Tuning an antibody Fv against a WYL domain-containing protein

The target, a WYL domain-containing protein from Bacillota: MRKSGRCSLKPKLEFADVLATLQTNIKIRIHKSIVDRVLDYCSYENFIPDDKEHYIVSFPFIENDYYYDIVLSFGDKCVCLEPLHVREKMKQRIYDIASLYKK

The starting Fv: VH: EVQLVESGGGLVKPGGSLRLSCAASGFTFSDAQMNWVRQAPGKGLEWVGRIGSKEFGYPTDYAAPVKGRFTISRDDSKNTLYLQMNSLKSEDTAVYYCTTGPLSVSSNSIFAYWGQGTLVTVSS VL: QSVLTQPPSVSGAPGQRVTISCTGSSSFISNRNQFYWYQQLPGTAPKLIIYGNNKRSSGVPDRFSASKSGPSASLAITGLQAEDEADYYCQSYDLSSDGDPVFGTGTKVTVL

Numbering is sequential along each chain. H: and L: mark the antibody's heavy and light chains, and residues without a prefix are the target's. Every structure and binding outcome here is computed, not measured.

The site runs from helix residues Y44 and E45, along the strand I48 to D51, to the loop residue K52. It also takes in strand residues K27, R29, V79, L81 and E82, and helical R87. At the start, the light chain meets Y44 and E45, H:Q33 hydrogen-bonds to D50, H:F56 rests on R29, V79 and L81, and H:E55 pairs with R87. Each round mutates the parent sequence, the best design so far.

After H:V105Q + H:I110Y + L:R32W + L:D98N, does the Fv bind more or less avidly? Less avidly, the prediction suggests. In the parent, L:R32 in CDR-L1 forms a salt bridge with D36 and hydrogen-bonds to Y44, while L:D98 in CDR-L3 pairs with K32. Neutral replacements cannot make those salt bridges, which may matter, but the variant has no reliable placement to inspect.

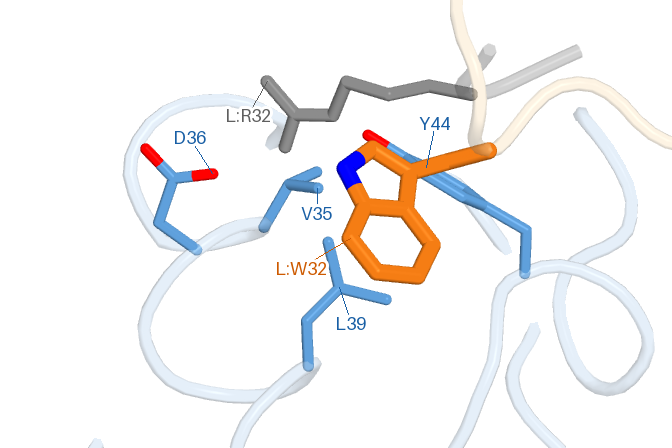
L:R32W overlaid on the parent's pose near D36 and Y44, with the old side chain gray, the new one orange and the target's residues blue. Dashes in these pictures mark polar contacts in a single prediction; a bond that most other predictions lack is treated as absent in the text.

How does binding shift, if at all, with H:P102I + H:N108M + L:Q34N + L:G99V? Predicted binding shifts sharply downward. L:Q34 had hydrogen-bonded to the backbone of Y44 and F47, which a shorter asparagine may not reach. H:P102 had rested on I48, and losing its ring could loosen CDR-H3. With the new pose uncertain, these remain guesses.

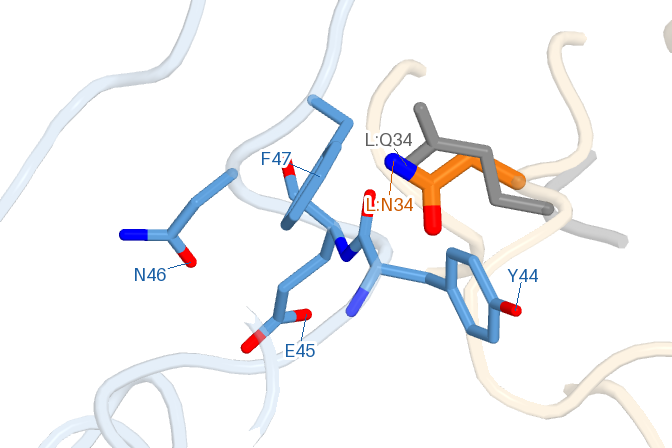
L:Q34N overlaid on the parent's pose beside Y44, E45 and F47.

Is H:F56Y + H:S106T + H:I110M + L:Y93L predicted to strengthen or weaken binding? To weaken it greatly, leaving no dependable pose. Both aromatic contacts are altered. H:F56 in CDR-H2 gains a hydroxyl that may suit greasy V79 and L81 poorly, and L:Y93 in CDR-L3 loses the ring that lay against P49.

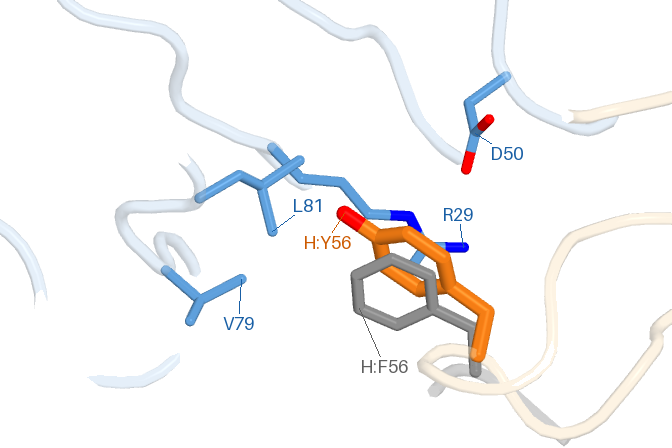
H:F56Y overlaid on the parent's pose near R29, V79 and L81.

What happens when the Fv carries H:R50N + H:V105T + H:N108D + L:Y93D? Predicted binding deteriorates badly, and the docking becomes uncertain. H:R50 had lain against D51, H:N108 had grazed I48, and L:Y93 had covered P49. Removing a positive charge and adding negative ones plausibly clashes with a strand bearing D50 and D51.

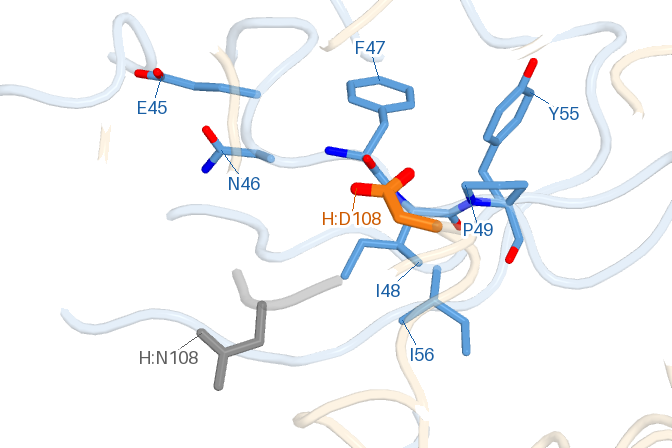
H:N108D overlaid on the parent's pose near I48, P49 and I56.

Does H:Q33S + H:E55R + H:S104D + L:Y93F make the association less stable? Yes, far less stable in the prediction, with no convincing pose. H:E55R turns the salt-bridge partner of R87 into a like charge. In CDR-H1, serine is probably too short to copy the hydrogen bonds from H:Q33 to P49 and D50. Either could contribute.

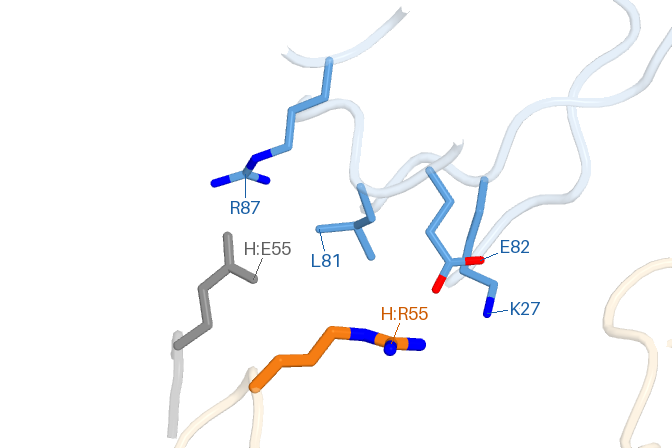
H:E55R with K27, E82 and R87.

Could H:D31E + H:V105R + H:S106G + L:R32Q give a tighter hold? Yes, the hold is predicted to tighten, and the pose shifts. H:V105 in CDR-H3 had simply leaned on N25. H:R105 forms a salt bridge with E82, makes backbone hydrogen bonds with K27 and E82, and lies along L81 and R87, despite sharing the latter's charge. H:G106 brushes K27, I56 and L81, and H:S104 gains a hydrogen bond to K27.

L:Q34 and L:Y93 also settle against I48, while H:E31 has no steady contact. Position L:32 gives up D36 and Y44, and L:K55 loses its salt bridge with E45. The new CDR-H3 contacts seem to outweigh those losses, although no mutation is tested alone. All four enter the parent sequence.

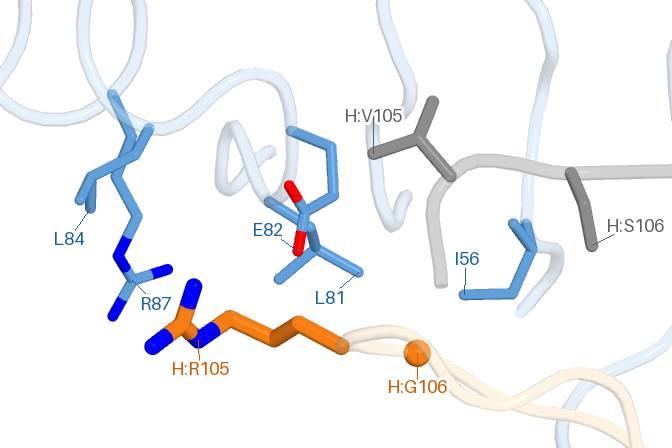
H:V105R + H:S106G near L81, E82 and R87, with the old Fv overlaid on the new pose.

After H:R50H + H:S104D + H:G106W + L:Y93V, is binding more or less avid? Less avid, by prediction, and the pose is different. H:W106 finds V79, R87, K91 and I94, H:H50 moves from D51 to K52 and E53, and L:V93 trades I48 for D50 while keeping P49. H:D104 loses the hydrogen bond to K27. The bulky tryptophan may have displaced the loop, so new contacts need not mean a better fit.

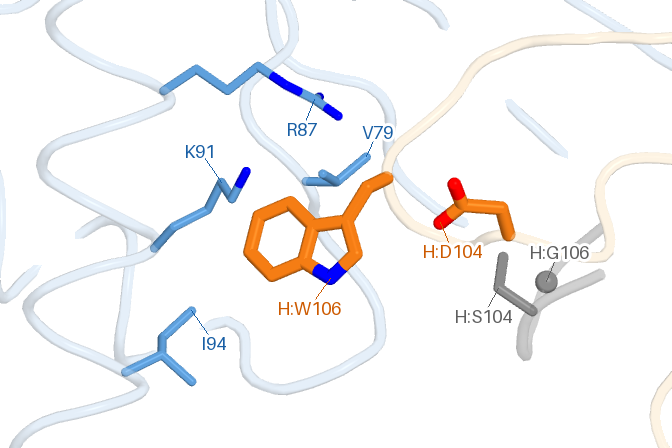
H:G106W + H:S104D with V79, R87, K91 and I94, the old Fv overlaid on the new pose.

Which way does binding move with H:A32K + H:G57D + H:I110W + L:N33I? Strongly upward, the prediction says. H:W110 in CDR-H3 only skims I48, as isoleucine did, and the other positions have no steady target contact before or after. H:Q33 even loses a hydrogen bond to D50. The contacts do not explain the gain, though the mutations might support the loops' shapes. All four are carried forward.

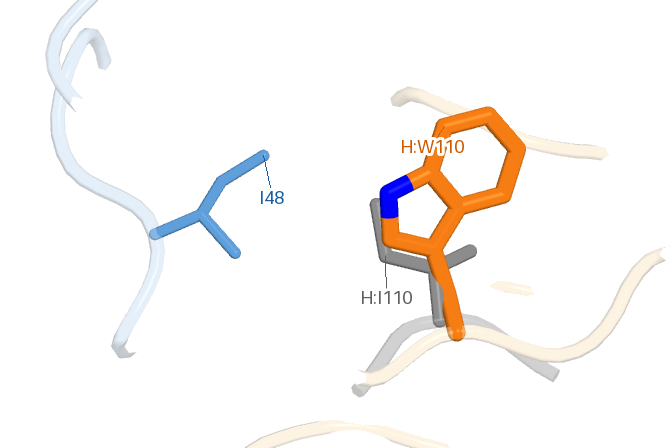
H:I110W beside I48.

Is H:R105E + H:G106R + L:N31D + L:Q32S expected to strengthen or weaken binding? To weaken it severely. H:E105 pairs with K27 and H:R106 takes over E82, yet the backbone hydrogen bonds at H:105 vanish. So do the parent's bonds from H:S104 and H:S107 to K27, and from H:N108 to D50. H:S107 and H:Q33 bond to D50 instead, and L:S32 adds E45 to the Y44 contact that glutamine has in this parent. The new salt bridges apparently cannot replace the original network.

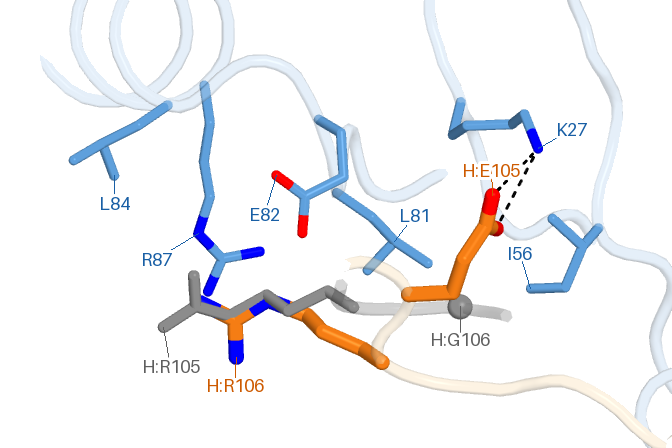
H:R105E + H:G106R with K27, L81, E82 and R87.

What becomes of binding with H:E55A + H:S104D + H:R105V + L:G99F? It is predicted to fall steeply, with no settled pose. Alanine cannot pair with R87, valine lacks arginine's reach along E82, and H:S104's bond to K27 is disturbed. These changes all fall on one patch of the target, while phenylalanine adds bulk where L:G99 grazed P49.

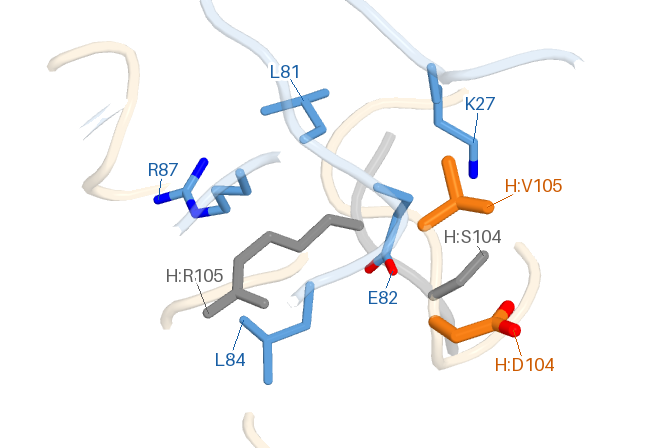
H:R105V + H:S104D overlaid on the parent's pose near K27, E82 and R87.

Does H:S104D + H:S107Q + H:S109K + L:Q32R destabilize the complex? Yes, the modelled association is much less stable. Both serine hydrogen bonds to K27 disappear, with H:D104 ending up against like-charged E82 and H:Q107 making no steady contact. H:K109 reaches I48 and the D50 backbone, but H:Q33, H:R50 and H:D61 lose contacts along D50 to K52. The restored L:R32 rests on Y44 without recovering D36. Small hydroxyl side chains seem to suit K27 better.

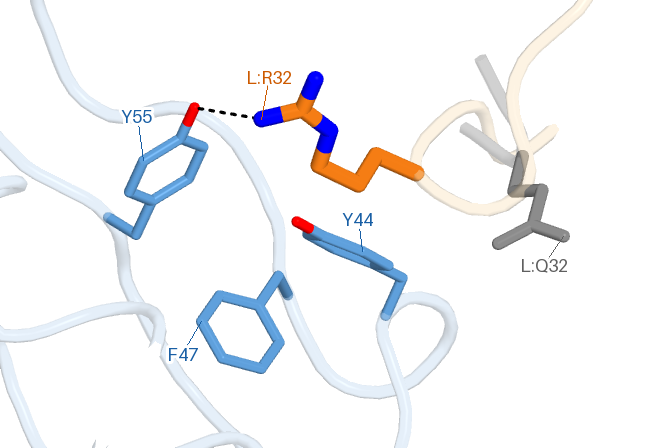
L:Q32R near Y44, F47 and Y55, with the old Fv overlaid on the new pose.

Could H:R105H + H:S107R + H:N108F + L:Q32H tighten the hold? No, the predicted hold is far looser and the placement doubtful. Histidine is shorter than the arginine lying on E82, H:R107 brings positive charge where serine bonded to K27, and H:F108 cannot offer asparagine's side-chain hydrogen bonding to D50. The loop probably loses several anchors together.

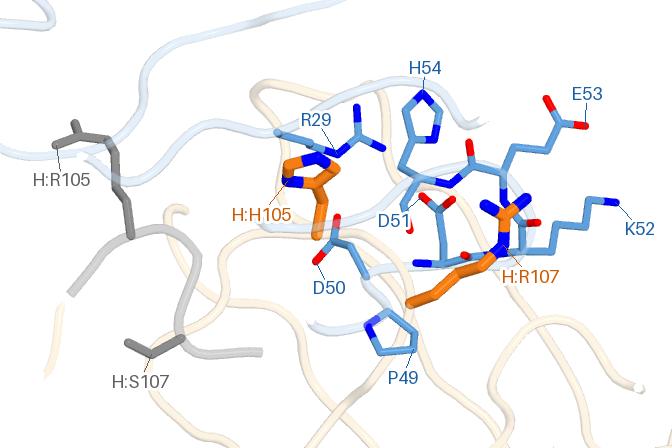
H:R105H + H:S107R overlaid on the parent's pose, with R29 and P49 to H54.

After H:R50S + H:E55Q + H:G106R + L:Y93F, does the Fv bind more or less avidly? Much less avidly, according to a prediction that yields no clear pose. Serine shortens the side chain touching D51, and glutamine removes the charge that paired with R87. Arginine may crowd the spot where H:G106 skirts K27, I56 and L81.

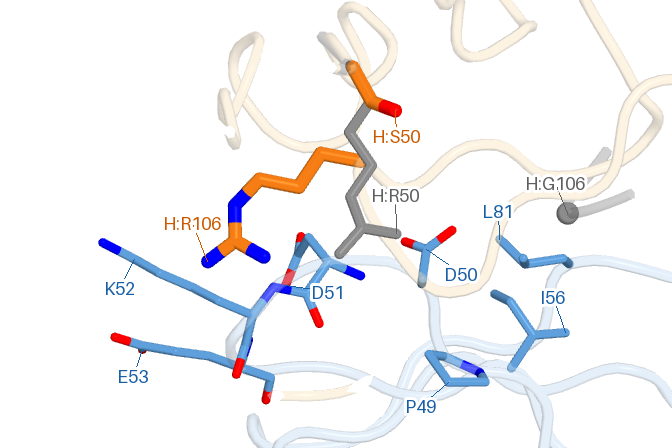
H:G106R + H:R50S overlaid on the parent's pose near D51, I56 and L81.

How does binding shift with H:F56W + L:N31G + L:L95E + L:D98T? Far downward in the model, which cannot place the Fv securely. Tryptophan may be too large for H:F56's seat on R29 and L81. In CDR-L3, L:D98T removes an acid beside K52, and L:L95E puts one where leucine brushed P49 and Y55.

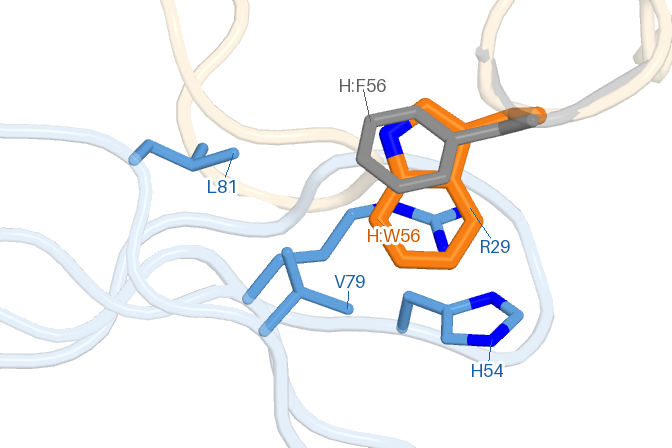
H:F56W overlaid on the parent's pose near R29, V79 and L81.

Is H:F56V + H:G106N + L:Q32I + L:Y93V predicted to strengthen or weaken binding? To weaken it drastically, with the pose unresolved. Valines keep the greasy character of H:F56 and L:Y93 but offer less surface to R29 and L81, or to I48 and P49. Asparagine also adds bulk at H:106, so the lost rings may be only part of the cause.

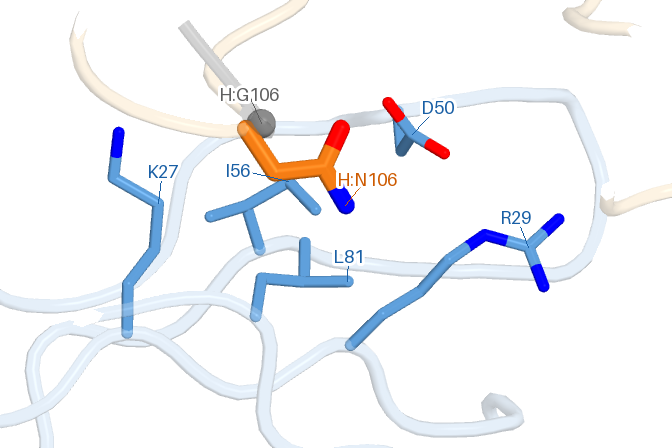
H:G106N overlaid on the parent's pose near K27, I56 and L81.

What happens with H:F56G + H:R105G + H:S109R + L:L95P? Computed binding deteriorates heavily, and no trustworthy pose emerges. The glycines strip away the side chains that rested on R29, L81 and E82, and they may make both heavy-chain loops floppier. Arginine and proline replace residues that only lightly touched the region around P49.

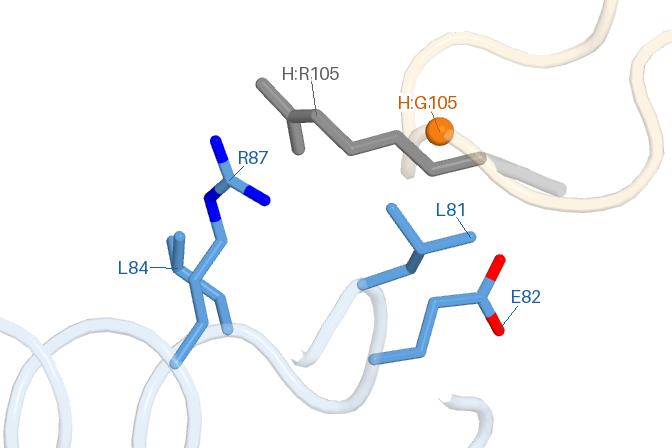
H:R105G with L81, E82 and R87.

The best design comes from round eight and is predicted to bind far better than the start, with a confidently modelled interface. It carries H:D31E + H:A32K + H:G57D + H:V105R + H:S106G + H:I110W + L:R32Q + L:N33I.

Its sequence: VH: EVQLVESGGGLVKPGGSLRLSCAASGFTFSEKQMNWVRQAPGKGLEWVGRIGSKEFDYPTDYAAPVKGRFTISRDDSKNTLYLQMNSLKSEDTAVYYCTTGPLSRGSNSWFAYWGQGTLVTVSS VL: QSVLTQPPSVSGAPGQRVTISCTGSSSFISNQIQFYWYQQLPGTAPKLIIYGNNKRSSGVPDRFSASKSGPSASLAITGLQAEDEADYYCQSYDLSSDGDPVFGTGTKVTVL

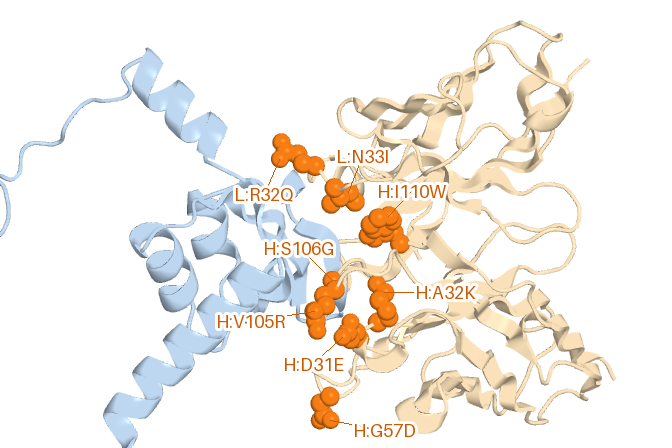
The whole final complex, with the target pale blue, the Fv pale orange and side chains that differ from the start as orange spheres.

What does this target want? Since mutations always came in groups, each preference is an inference. The predictions favor a CDR-H3 that hydrogen-bonds to K27, E82 and D50, using serines at H:104 and H:107, a long arginine at H:105 and asparagine at H:108, with glycine at H:106. They also favor an acid at H:55 facing R87, phenylalanine at H:56 on R29 and L81, and tyrosine at L:93 over I48 and P49. Glutamines at H:33 and L:34 bond to the target's backbone, H:R50 meets D51, and H:D61 and L:D98 meet K52. The loop residues from round eight are worth keeping together, although they hardly touch the target.

The predictions disfavor aspartate at H:104, bulk at H:106, loss of the H:55 acid and replacement of either aromatic contact. They also warn against gaining a salt bridge at the expense of the hydrogen bonds around K27.